# Minibinder design against a Bacteroidales aspartyl protease

The target was an aspartyl protease from Bacteroidales.

Target sequence: MPFISMPVKINNKDYNLTLEVDTGSDRIIDLNTPFVQKHNLLDTQKPFAISRIASSDGGSGELRNVFFDEVVVGKYHLPLVAGAFSTLTSGMQSKENIDGMIGNNFLKRFNMVMDFKNNRIYLKPNKFLYSPFYDFLLP

Starting binder sequence: MDEGATFILYRPRRRGRRRGRKRLVAIKRIVSDTDAVLTVITEDGRRLTFEYAEHEVFIINADVLSPEQAAHFRARAARDARD

All structures and binding outcomes described here were computed rather than measured.

Round 1. The replacement H72R in the starting binder was predicted to weaken binding. His72, on the binder's helix, had rested against target Tyr134, and with arginine there the binder could not be placed reliably on the target. A compact ring may suit the neighboring tyrosine better than a long, charged side chain does.

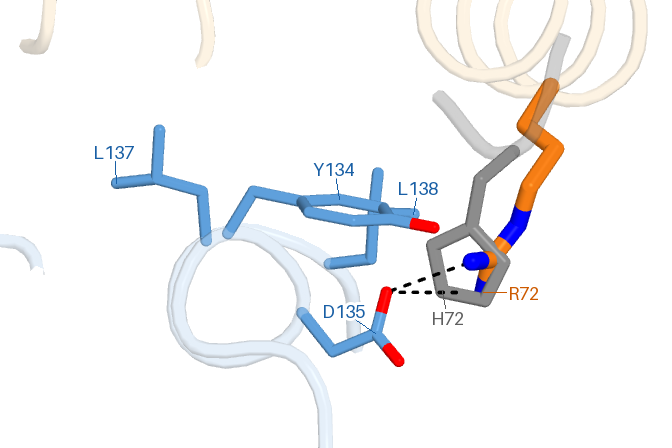
H72R near target Tyr134, Asp135, Leu137 and Leu138, with the old side chain in gray, the new one in orange and target residues in blue. The close-ups each come from a single predicted structure, whose polar contacts are dashed; some don't hold up in repeat predictions, and the text doesn't count them.

Round 2. With E3R/V57F, predicted affinity fell. Binder Glu3 lay in a loop without a lasting target contact, while Val57, in the sixth strand, made a backbone-to-backbone hydrogen bond with target Arg52. The variant had no dependable binding geometry. A bulky ring might have disturbed the strand pairing, but neither replacement was tested alone.

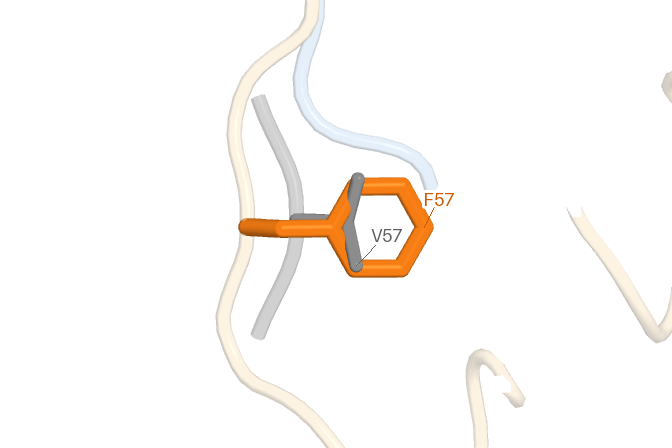
V57F, with no target residue close enough to be drawn.

Round 3. The L65V variant was predicted to bind far worse. Leu65, in a binder loop, had leaned on target Phe48, and the modelled complex became uncertain without it. Valine is also hydrophobic but is shorter and branches nearer the backbone, so reach and shape probably mattered here.

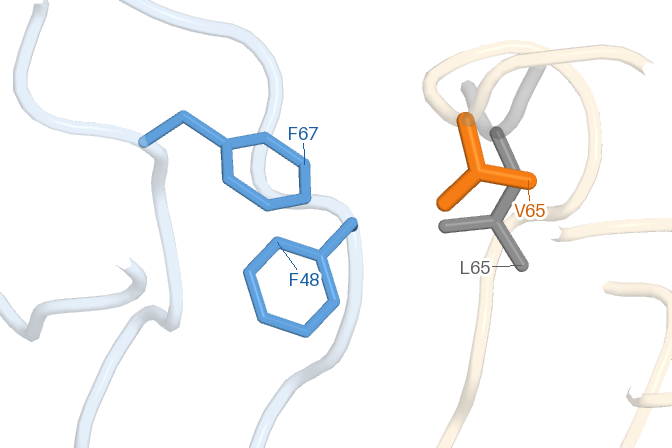
L65V beside target Phe48 and Phe67.

Round 4. N61V/F73L was computed to be unfavorable. The backbone of binder Asn61, in the sixth strand, had hydrogen-bonded to that of target Phe48, and Phe73 on the binder's helix had lain against target Phe136 and Leu137. No trustworthy arrangement emerged for the variant. Losing aromatic surface at position 73 may have contributed, although the two effects could not be separated.

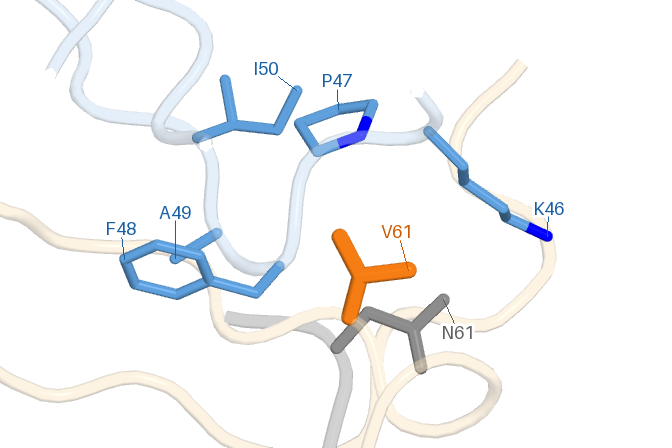
N61V alongside the target stretch from Lys46 to Ile50.

Round 5. Predicted binding was weaker with L9F/R14Y. Leu9, in the binder's first strand, had contacted target Phe136, whereas loop residue Arg14 had only grazed target Gly24. With both aromatic replacements present, the binder's position was too uncertain to show which was responsible.

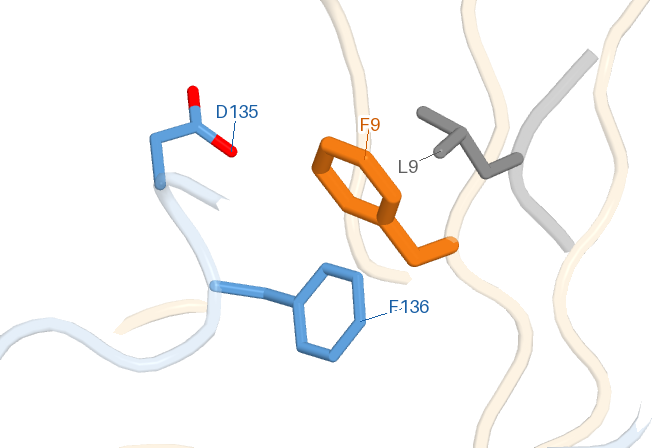
L9F near target Asp135 and Phe136.

Round 6. R11Y left predicted affinity about the same. Arg11, in the binder's first strand, had formed a salt bridge with target Asp26, and the tyrosine found no consistent partner. Binder Met1 also lost contact with target Ala49. The salt bridge apparently added little, perhaps because binder Arg19 and Lys22 paired with the same aspartate. The replacement was not kept.

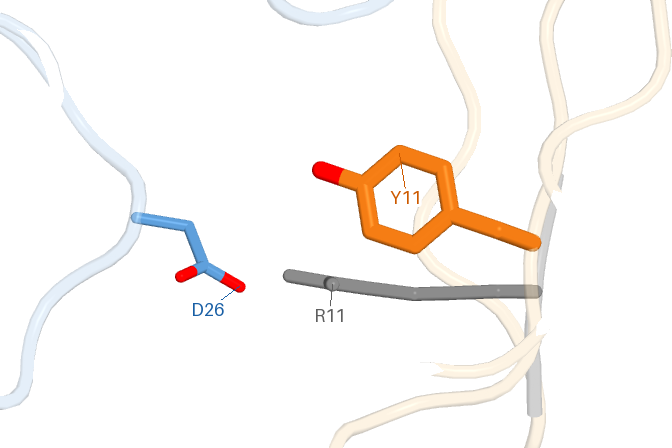
R11Y with target Asp26.

Round 7. V57Y was predicted to weaken binding greatly. Binder Val57 had paired through its backbone with target Arg52, and the tyrosine variant gave no reliable complex. Together with round 2, this suggested that a large aromatic side chain fitted poorly at this point in the strand, even though the original contact came from the main chain.

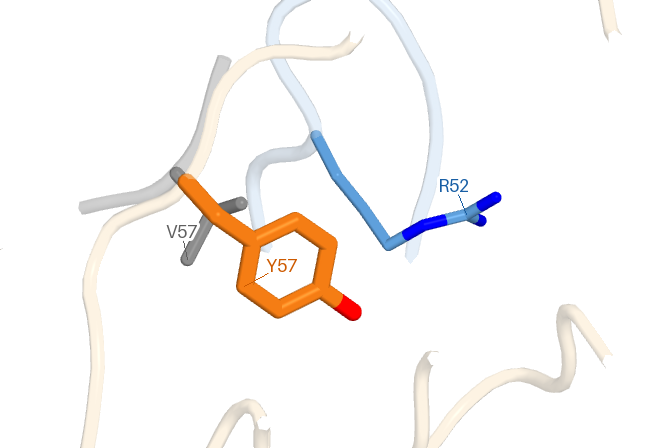
V57Y next to target Arg52.

Round 8. Predicted affinity fell sharply with R11E/L65Q. Binder Arg11 had paired with target Asp26, and binder Leu65 had met target Phe48, but the variant's contacts could not be established. Glutamate would bring like charges together, and glutamine would set a polar amide against an aromatic surface. Either could have hurt, and round 3 had already shown position 65 to be sensitive.

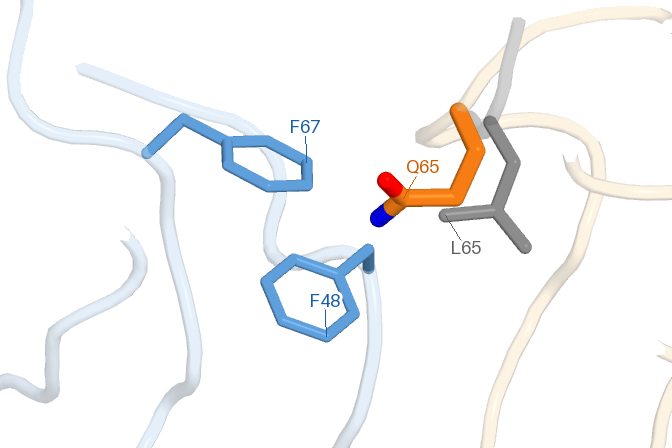
L65Q near target Phe48 and Phe67, with the variant laid onto the earlier design's pose.

Round 9. I59Y was computed to be strongly unfavorable. Ile59 sat in the binder's sixth strand, its backbone hydrogen-bonded to that of target Ile50. With tyrosine, the placement of the binder became doubtful. The longer side chain may have been hard to accommodate while the two strands stayed paired.

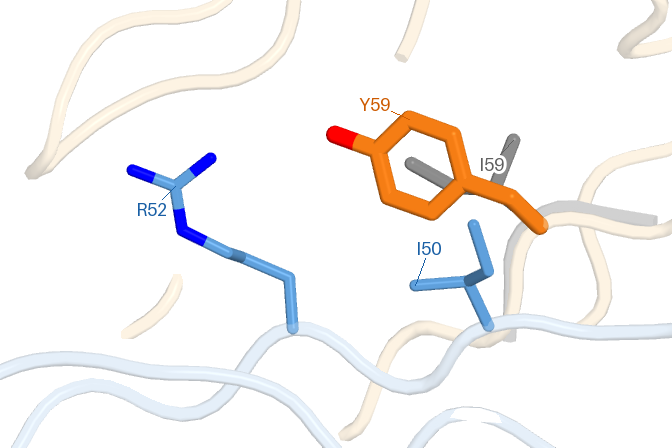
I59Y beside target Ile50 and Arg52.

Round 10. The binder carrying V64Y was predicted to bind much worse. Its loop residue Val64 had nestled against target Lys46, Pro47 and Phe48, and no well-defined complex was found after the replacement. A plausible reading was that this spot had room for a small hydrophobic group but not for a phenol ring.

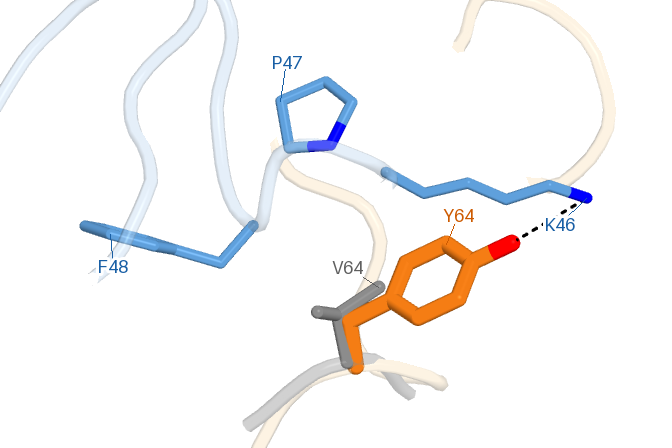
V64Y with target Lys46, Pro47 and Phe48.

Round 11. Y52R/E68A made predicted binding far weaker. Binder Tyr52, in a loop, had lain against target Arg52 and Ala54, while Glu68 on the binder's helix only brushed target Tyr134. The variant could not be positioned with confidence. Placing an arginine beside the target's own could have caused repulsion, though that replacement was not isolated. The starting sequence remained the best design so far.

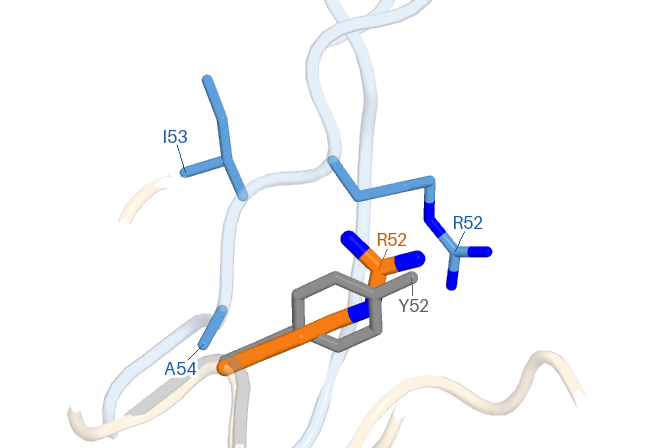
Y52R near target Arg52, Ile53 and Ala54, with the variant superimposed on the earlier design's pose.

Round 12. R19H/N61F was predicted to strengthen binding. Binder loop residue Arg19 had formed a salt bridge with target Asp26 and a hydrogen bond to the backbone of target Gly24, whereas histidine only skimmed Asp26. Binder Phe61 kept the backbone bond to target Phe48 and added packing against target Ile50, while binder Met1 lost target Ala49. The new hydrophobic contact may have outweighed the polar losses, but this round alone could not assign credit. Both replacements were carried forward.

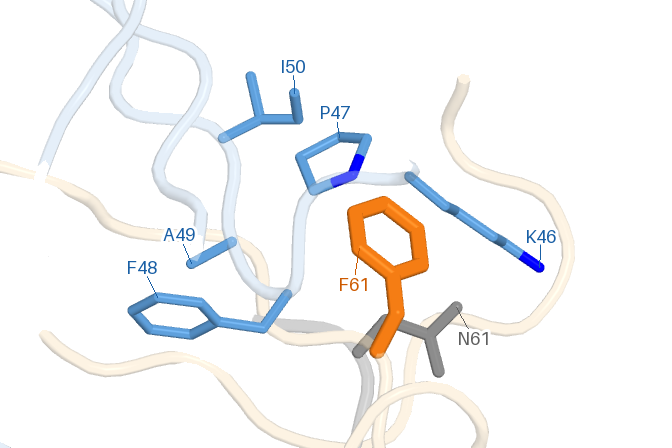
N61F alongside target Lys46, Pro47, Phe48, Ala49 and Ile50.

Round 13. Adding R76Q to the best design so far made little difference to predicted binding. On the binder's helix, Arg76 had by now been resting on target Leu138, and glutamine reached both Leu138 and Pro139. Binder Lys22 and Phe61 gained contacts with target Pro139 and Lys46, respectively, and binder His72 hydrogen-bonded to target Tyr134, but binder Gln69 left target Phe67. The charge at position 76 seemed dispensable, though the replacement was not adopted.

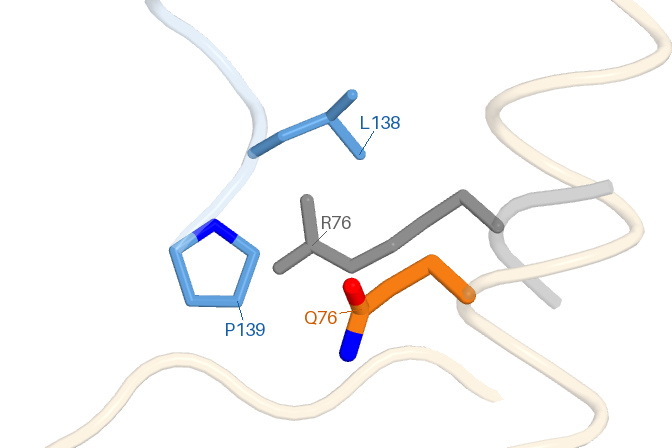
R76Q beside target Leu138 and Pro139.

Round 14. With F61Q, predicted affinity fell steeply. The binder's glutamine preserved the backbone hydrogen bond to target Phe48 and lay against that residue, but no longer met target Ile50. The backbone bond was evidently not enough, and a flexible polar side chain seemed a poor substitute for the ring on this hydrophobic surface.

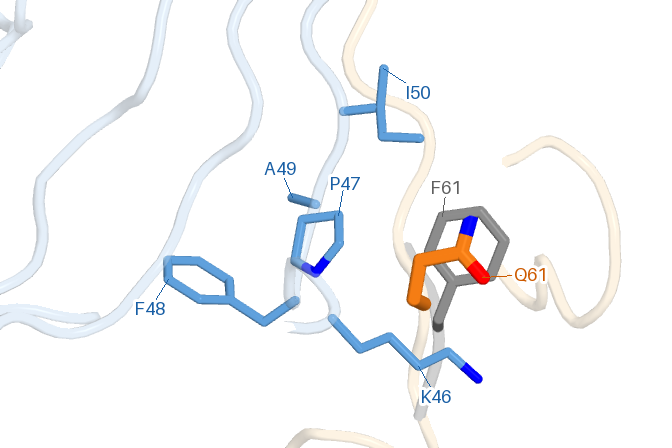
F61Q with the target segment from Lys46 to Ile50.

Round 15. F61I was predicted to bind far worse than the best design so far. Like phenylalanine, isoleucine bonded to the backbone of target Phe48 and touched target Ile50. Elsewhere, binder Tyr52 gained a hydrogen bond to target Arg52, and binder Gln69 lost target Phe67. These contacts did not explain so large a drop. Taken with round 14, it suggested that the ring's size or flat shape mattered beyond hydrophobicity, and Phe61 stayed.

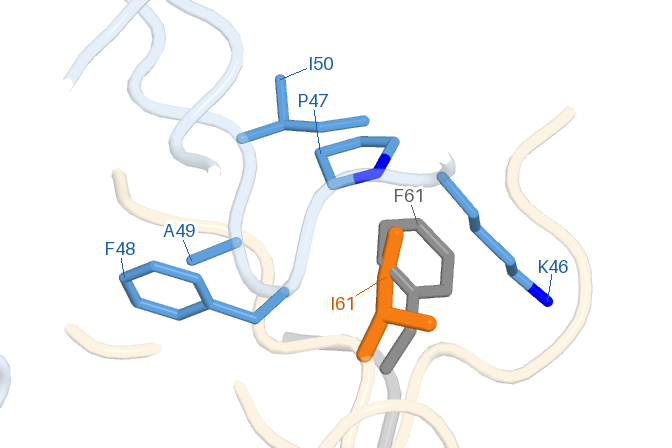
F61I near target residues Lys46 through Ile50.

Round 16. Predicted binding was essentially unchanged by L9W. Binder Leu9 contacted target Leu137 at this stage, and tryptophan kept that contact while adding a hydrogen bond to the same residue's backbone. Binder Arg76 also reached target Pro139. The position could thus hold a large ring, but the added contacts brought no computed benefit, and leucine was retained.

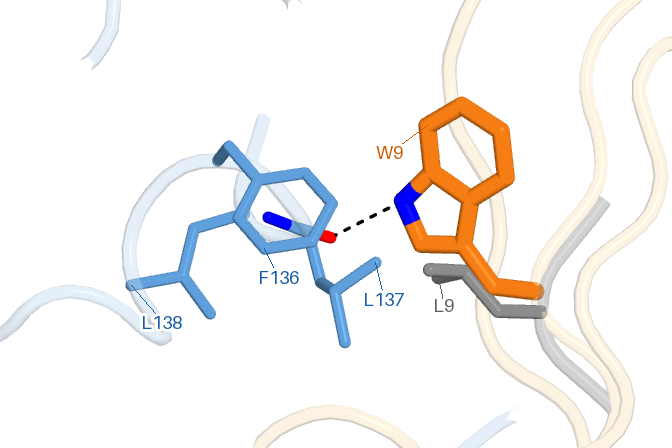
L9W beside target Phe136, Leu137 and Leu138.

Round 17. Predicted affinity rose with F7L. Neither side chain at this position in the binder's first strand made a persistent contact with the target. However, binder Tyr52 gained a hydrogen bond to target Arg52, and binder Phe61 reached target Lys46 and Pro47, while binder Gln69 lost target Phe67. The effect was probably indirect, perhaps through altered packing within the binder. This variant became the best design so far.

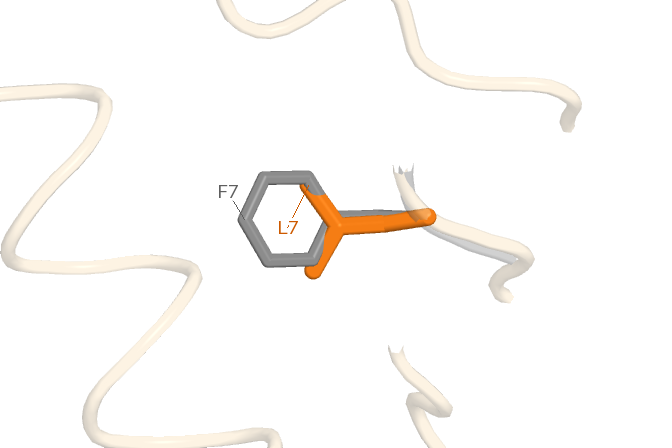
F7L, with no target residue near enough to appear.

Round 18. F58W was computed to be favorable. In the binder's sixth strand, Phe58 had touched target Ser51 and Leu137, whereas tryptophan met Ser51 and Phe136. Binder Leu9 and Gln69 regained target Phe136 and Phe67, respectively, and binder Lys22 hydrogen-bonded to the backbone of target Leu138. In exchange, binder Val57 lost its backbone bond to target Arg52, and binder Phe61 lost target Lys46 and Pro47. The broader indole may have better filled the space between the target's strand and its C-terminal helix. The replacement was kept.

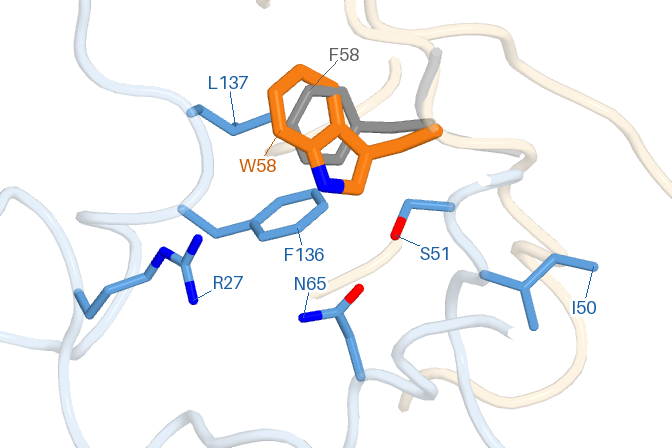
F58W among target Arg27, Ile50, Ser51, Asn65, Phe136 and Leu137.

Round 19. The D33K variant was predicted to bind about as well as the best design so far. Asp33, in the binder's third strand, had formed a salt bridge with target Arg52, while lysine made only a glancing contact with target Glu62. Binder Asp35 also paired with that arginine, which may explain why the charge reversal was tolerated. It was not carried forward.

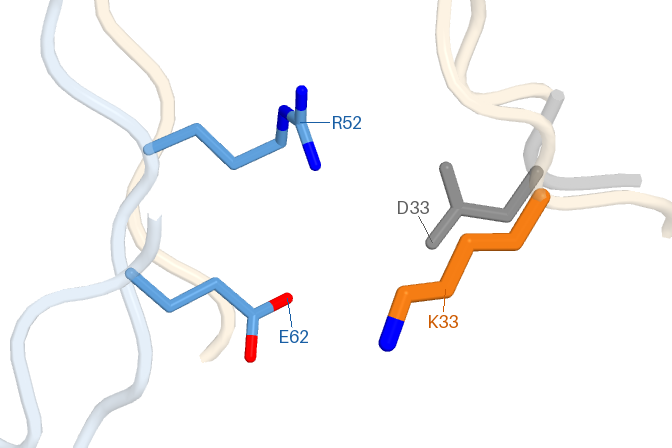
D33K with target Arg52 and Glu62.

The best design overall carried F7L/R19H/F58W/N61F. It was predicted to bind far better than the starting design, and its interface was modelled with confidence.

Final binder sequence: MDEGATLILYRPRRRGRRHGRKRLVAIKRIVSDTDAVLTVITEDGRRLTFEYAEHEVWIIFADVLSPEQAAHFRARAARDARD

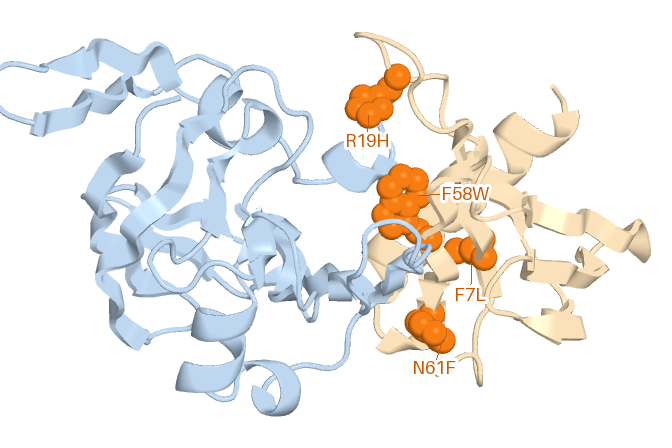
The whole final complex, with the target in pale blue, the binder in pale orange and the side chains that differ from the start as orange spheres.

Against this target, the predictions favored a binder strand paired with the target's backbone and flanked by closely fitted hydrophobic side chains. Binder Ile59 and Phe61 supplied that pairing, to target Ile50 and Phe48. Position 61 did best with phenylalanine, and position 58 with a tryptophan spanning target Ser51 and Phe136. In the following binder loop, a compact valine at 64 and a longer leucine at 65 suited the surface around target Phe48. Away from the interface, leucine was preferred to phenylalanine at binder position 7.

The binder's helix covered a second patch, with His72 against target Tyr134 and Phe73 across target Phe48, Tyr134, Phe136 and Leu137. The predictions favored keeping both rings, along with binder Tyr52 beside target Arg52, although the evidence for positions 52 and 73 came only from paired replacements. The charges at binder positions 11, 33 and 76 could each be given up with little predicted effect.

The predictions argued against tyrosine at binder positions 57, 59 and 64, shortening Leu65, putting arginine at 72, and exchanging the ring at 61 for glutamine or isoleucine. Added aromatic bulk was favored only at particular sites, and extra contacts alone did not ensure stronger predicted binding.